Substitutions in a minibinder against an acylphosphatase

The binder covered a patch of an alphaproteobacterial acylphosphatase made up of a glycine-rich loop, the helix that follows it, two arginine-bearing loops and a stretch near the C-terminus. The binder itself had 64 residues and two main helices. Nothing here was measured: the structures were predicted, and every statement about binding was inferred from them.

Target sequence: MEDALALHLLIHGRVQGVGYRAWFAEEAQARGLAGFVRNRREGTVEAVVAGPEAEVEALAEACLAGPRAAAVTKVERGAVEGEVPHGSGFRVLSTV

Starting binder sequence: SDGFTARELRRTLRYQLGDIRSTIVLGDPGDPYDRARLRREVANFRDTRALYRRVAAEEAAAAQ

Predicted starting complex, target first:
Amino acid sequence: MEDALALHLLIHGRVQGVGYRAWFAEEAQARGLAGFVRNRREGTVEAVVAGPEAEVEALAEACLAGPRAAAVTKVERGAVEGEVPHGSGFRVLSTV
Amino acid sequence: SDGFTARELRRTLRYQLGDIRSTIVLGDPGDPYDRARLRREVANFRDTRALYRRVAAEEAAAAQ
């Protein structure tokens, strides 16, 4: 039984309009992770990912690069506020 | 150099289309903010497509 982890990620840089949300969702789904990704109006991408610790950590690391067209300058990692997603799949949410 | 291959640009176009689809499906077409976002995403897609076409042509020429 592997340990579970949930992370809140706030991704800065040239990260909107470059396919970042679609890339993130594809990566999360391939790893079996639950959560969401969305654009924020201030220009960041926000994500919550939950699942096996090794897979969550791998995706958090991959976010530093992102898709080829992205230019990530910072990834802020934090604790998840509120209910932690479990086995409910991964979704793209509307911009906030 | 820029280092983009035609294959990488094709993948980028696929991801950009996914983002455009999400903006259309999740957005409100009557909201000026969502319309402006969609316009920007489409513009970025068109720029990537133009680059893809140029790089693909260069790769095809180099293979001759």

Each mutant was compared with the parent sequence, meaning the best design up to that point. Substitutions were kept only where stated.

Valine in place of Tyr15, in the binder's first helix, was predicted to impair binding severely. The tyrosine had lain against target Gly19, Ala22, Trp23 and Glu26 and hydrogen-bonded to Glu26. The mutant could not be placed reliably on the target, probably because valine was too short to cover this surface and had no hydroxyl.

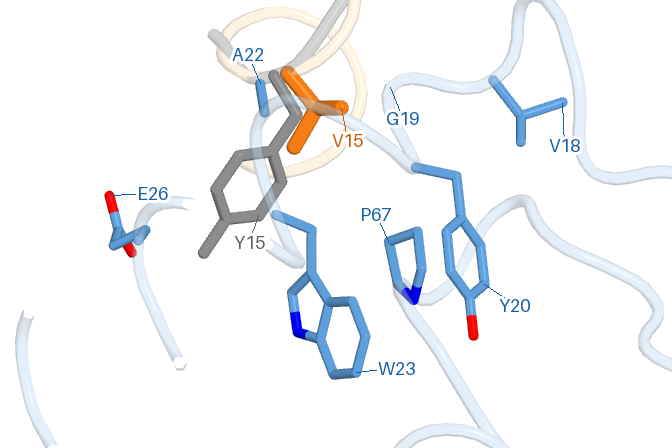
Valine in place of Tyr15, overlaid on the parent's pose near target Ala22, Trp23 and Glu26, with the old side chain gray, the new one orange and target residues blue. Only one of the repeated predictions is pictured each time, with dashes for its possible hydrogen bonds; only those that persist from model to model count as bonds in the text.

Leucine in place of Asp19, one turn further along, gave a far poorer predicted binder. The aspartate had formed a salt bridge with target Arg21 and hydrogen bonds to the backbone of target Gly19, Tyr20 and Ala22. Exposed amides at the start of a helix suit a carboxylate. Leucine could satisfy neither them nor the arginine, and no dependable complex emerged.

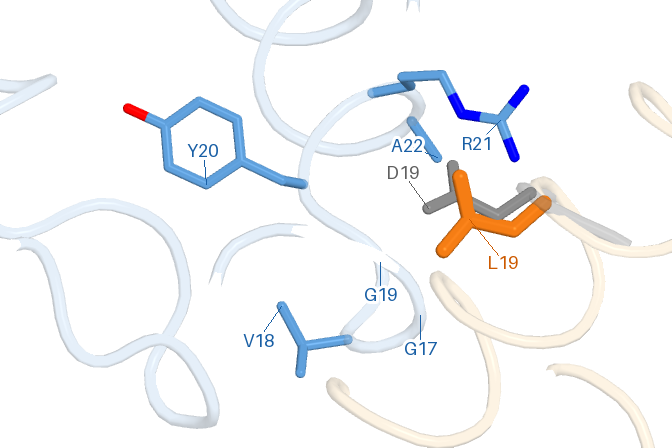
Leucine in place of Asp19, overlaid on the parent's pose beside target Gly19, Tyr20, Arg21 and Ala22.

Lysine in place of Arg11 left predicted binding about the same. Neither side chain touched the target consistently from this first-helix position, and the positive charge was preserved.

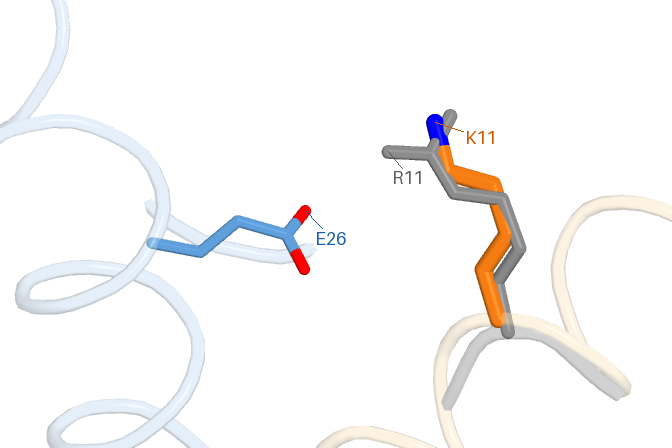
Lysine in place of Arg11, with target Glu26.

Tryptophan in place of Tyr15, together with lysine in place of Leu26, was far inferior by the score. The binding mode became uncertain. The larger ring may have fitted poorly where tyrosine reached target Glu26, while lysine put a charge where leucine had rested on target Val92, Leu93 and Ser94. The two effects could not be separated.

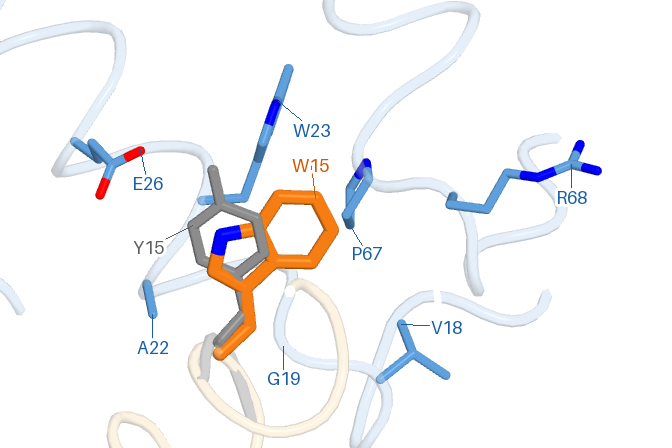
Tryptophan in place of Tyr15, overlaid on the parent's pose near target Ala22, Trp23 and Glu26.

Glutamate in place of the binder's Gln16 made no appreciable difference to the score. This first-helix residue lost its hydrogen bond to the backbone of target Gly17 but still leaned on target Val18, suggesting that the bond was dispensable.

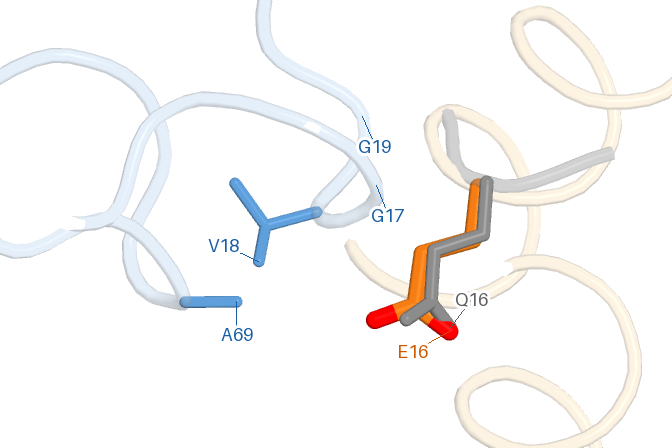
Glutamate in place of the binder's Gln16, beside target Gly17 and Val18.

Arginine in place of Tyr15 was expected to hurt binding badly. Although it might in principle have paired with target Glu26, no well-defined complex was found. A flexible, charged chain was apparently no substitute for the ring lying against target Ala22 and Trp23.

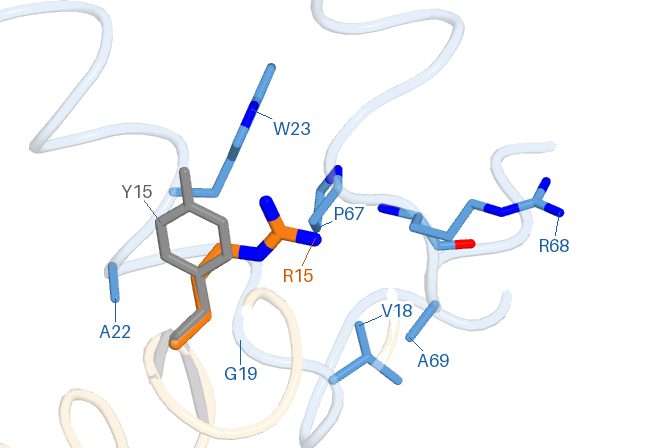
Arginine in place of Tyr15, overlaid on the parent's pose near target Ala22, Trp23 and Arg68.

With threonine in place of the binder's Gln16, predicted binding was essentially unchanged. Contact with target Val18 again survived while the bond to target Gly17 did not, and binder Tyr33 gained a hydrogen bond to the target's own Gln16.

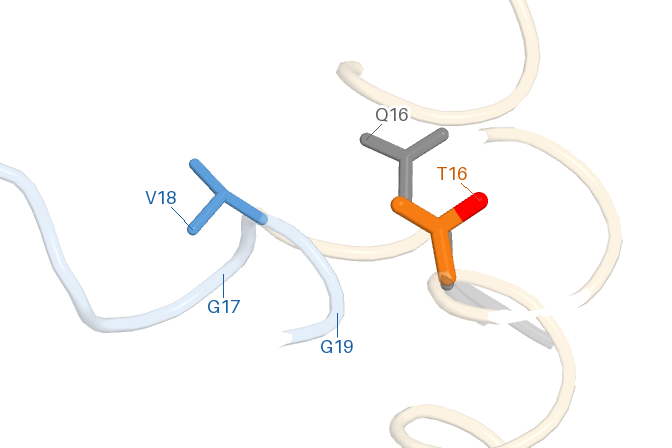
Threonine in place of the binder's Gln16, beside target Gly17, Val18 and Gly19.

Aspartate in place of Asn44, in the second helix, was predicted to improve binding. The asparagine had hydrogen-bonded to the backbone of target Gly17, whereas the aspartate simply rested against that residue. These contacts did not explain the gain, though added negative charge may have suited an arginine-rich patch. This mutant became the parent sequence.

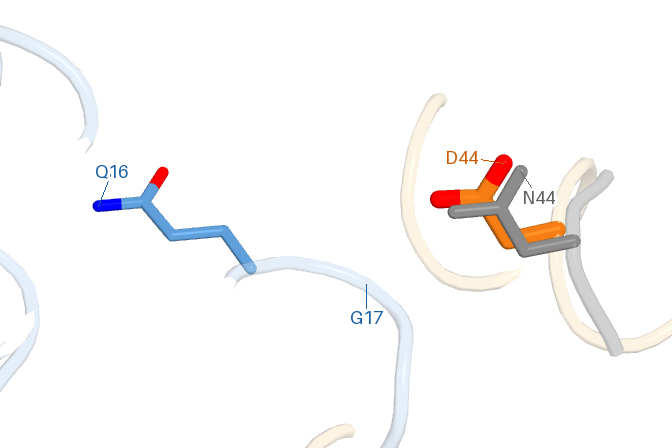
Aspartate in place of Asn44, near target Gln16 and Gly17.

Glutamine in place of Phe4, in the binder's N-terminal loop, made a poorer predicted binder. The ring had covered target Arg68 and Ala69, but glutamine reached only Arg68. Binder Gly3 lost its backbone hydrogen bond to that arginine, binder Glu8 its packing against it, and binder Asp44 its contact with target Gly17. The ring thus seemed to steady contacts beyond its own.

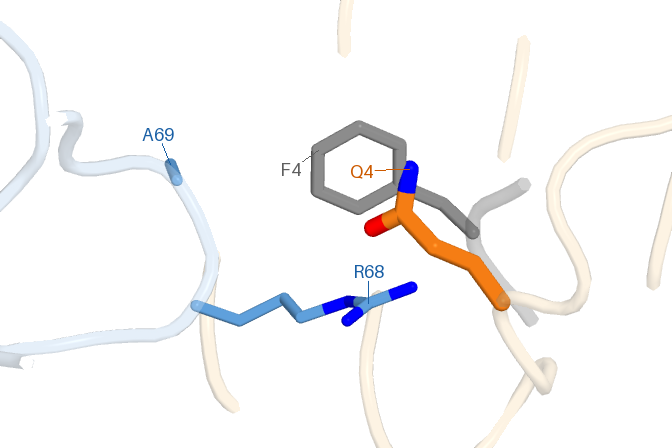
Glutamine in place of Phe4, with target Arg68 and Ala69.

Glutamine in place of Glu8, early in the first helix, was markedly inferior by the score. The side chain still lay against target Arg68, but the salt bridge was gone, and binder Phe4 lost touch with target Ala69. Since the two side chains are nearly the same shape, charge was probably what mattered.

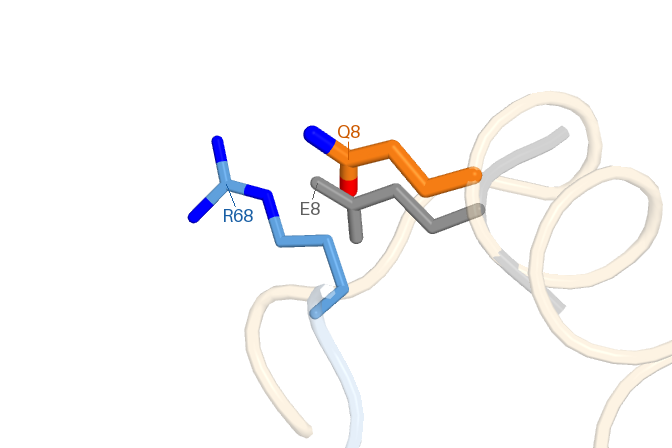
Glutamine in place of Glu8, with target Arg68.

Serine in place of both Asp19 and Glu41 was predicted to impair binding greatly. These acids, one from each helix, had both formed salt bridges with target Arg21. The mutant had no convincing position on the target, consistent with the arginine losing both partners, although the share of each substitution was unknown.

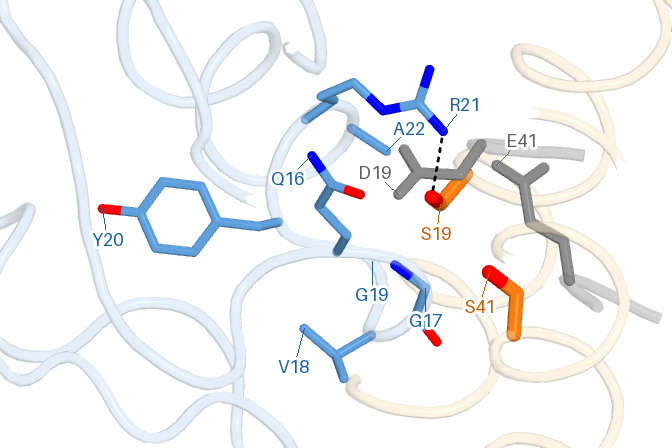
Serine in place of Asp19 and of Glu41, with target residues Gln16 through Ala22.

Lysine in place of Glu8, combined with phenylalanine in place of Tyr15, produced a much poorer predicted binder. Its placement was unreliable. Lysine reversed the charge facing target Arg68, and phenylalanine lacked the hydroxyl that had bonded to target Glu26. Because merely neutralizing Glu8 had been costly, this mutant could not show whether the hydroxyl was needed.

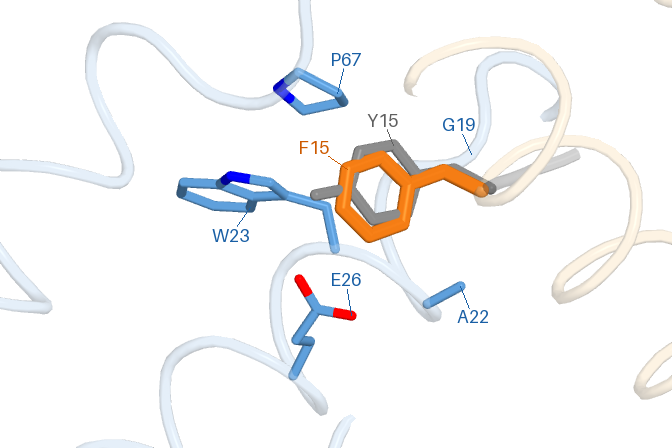
Phenylalanine in place of Tyr15, near target Ala22, Trp23 and Glu26.

Aspartate in place of Tyr15 was expected to hurt binding considerably. No credible complex was obtained. The substitution removed the ring from target Ala22 and Trp23, and may also have introduced repulsion from target Glu26.

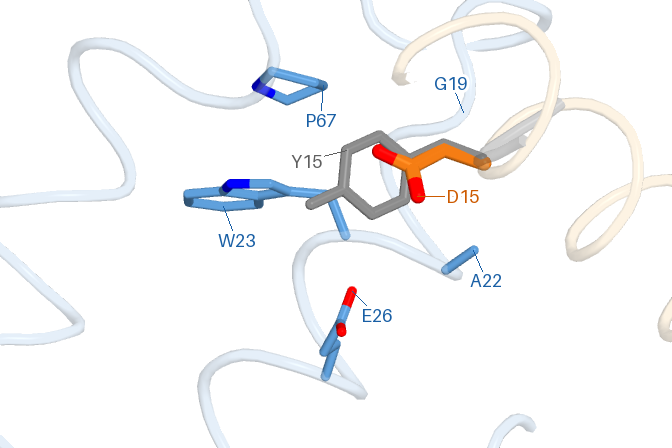
Aspartate in place of Tyr15, near target Ala22, Trp23 and Glu26.

Isoleucine in place of Leu26, late in the first helix, was inferior by the score. Both isomers touched target Val92, Leu93 and Ser94, so the contacts offered no explanation. Branching closer to the backbone may have suited the helix or this surface less well.

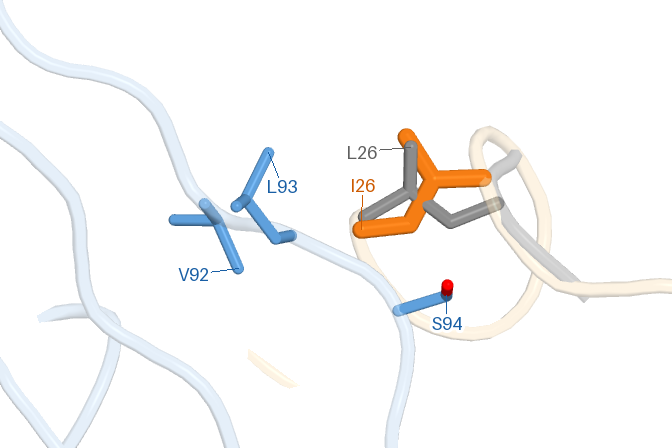
Isoleucine in place of Leu26, with target Val92, Leu93 and Ser94.

Alanine in place of Thr12, along with glutamate in place of Tyr33, was predicted to impair binding substantially. In the first helix, threonine had grazed target Val18 and Ala69, and alanine grazed only Ala69. In the second, tyrosine's packing against target Arg41 gave way to a salt bridge, while binder Asp19 gained a hydrogen bond to the backbone of target Arg21. These favorable-looking contacts did not account for the loss, and neither substitution could be singled out.

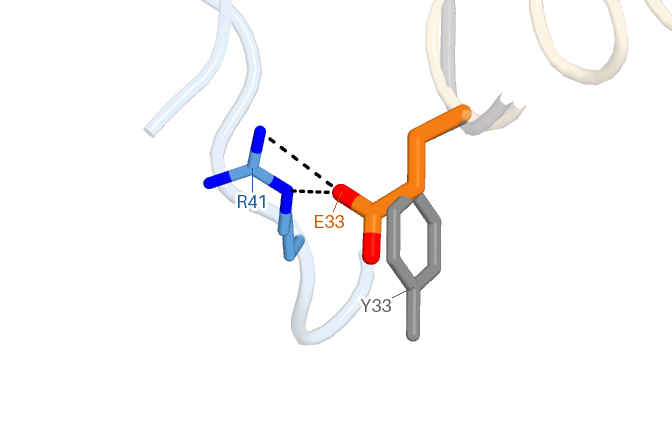
Glutamate in place of Tyr33, with target Arg41.

Aspartate in place of Tyr33 gave a far better predicted binder. The contact with target Arg41 disappeared and no lasting one replaced it, so the benefit was presumably indirect. Aspartate often stabilizes the beginning of a helix, and its short side chain may have done so here more readily than tyrosine or glutamate. The mutant became the parent sequence.

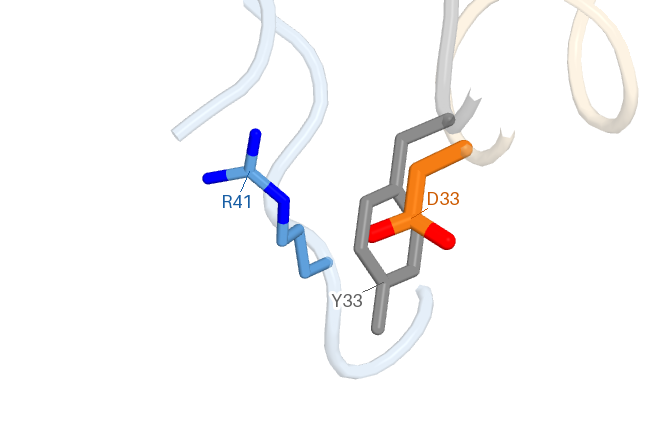
Aspartate in place of Tyr33, with target Arg41.

Lysine in place of Asp19, with asparagine in place of Ser22, was far inferior by the score. The model did not settle on a trustworthy complex. The first-helix serine had only brushed target Arg21 and Val92, whereas the aspartate had engaged Arg21 and the surrounding backbone. Charge reversal was the likelier cause, though it was not tested alone.

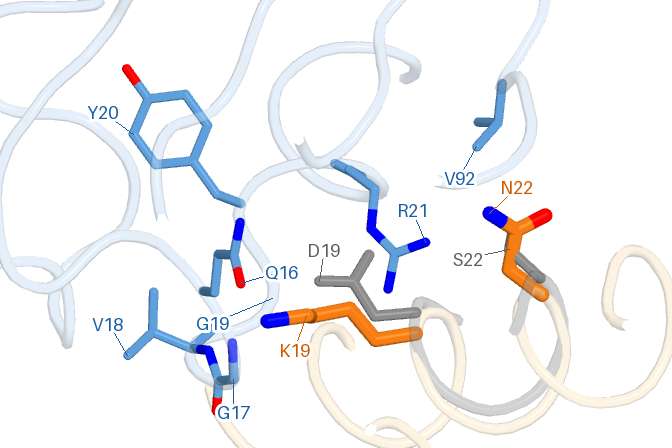
Lysine in place of Asp19 and asparagine in place of Ser22, near target Tyr20, Arg21 and Val92.

Isoleucine in place of Gly18, together with valine in place of Leu38, was expected to help binding. In the first helix, isoleucine sat against target Ala22, which glycine had scarcely reached. Binder Asp19 also gained packing against Ala22, while losing its hydrogen bond to the backbone of target Gly19. Position 38, in the second helix, had no regular target contact before or after. Added nonpolar contact was a plausible cause, but neither substitution was isolated. Both were kept.

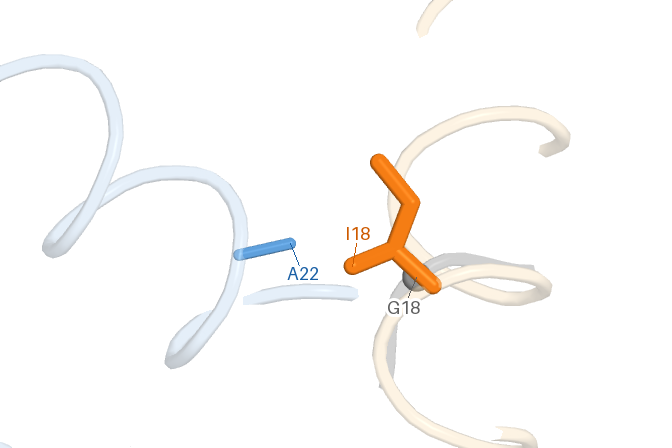
Isoleucine in place of Gly18, with target Ala22.

That mutant was the best design overall, carrying Ile18, Asp33, Val38 and Asp44. It was a far better predicted binder than the starting design, and its interface was modelled with confidence.

Final binder sequence: SDGFTARELRRTLRYQLIDIRSTIVLGDPGDPDDRARVRREVADFRDTRALYRRVAAEEAAAAQ

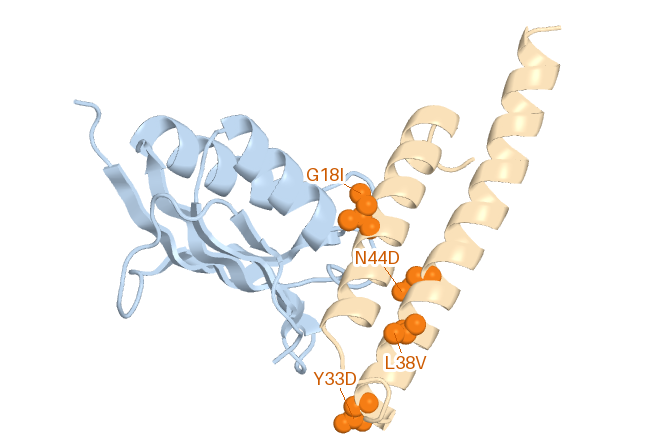
The final complex, with the target pale blue, the binder pale orange and side chains that differ from the start as orange spheres.

Overall, the predictions favored a binder that met the target's arginines with acids and covered the nearby nonpolar surface. Binder Asp19 engaged target Arg21 and the backbone at the start of the target helix, with binder Thr23 and Glu41 also holding that arginine. Target Arg68 called for a negative charge at binder position 8 and was better served by phenylalanine than glutamine at position 4. Tyrosine was preferred at binder position 15, against target Ala22, Trp23 and Glu26, and in the final model binder Arg11 and Arg14 also paired with that glutamate. Leucine at binder position 26 suited target Val92 through Ser94.

The predictions also favored aspartate at binder positions 33 and 44, and isoleucine at 18 when accompanied by valine at 38. Position 16 tolerated glutamate or threonine, and position 11 lysine. They argued against removing the charge of Glu8 or Asp19, replacing Tyr15 with a small or charged residue, exchanging Leu26 even for its isomer, or judging a substitution by a new salt bridge alone.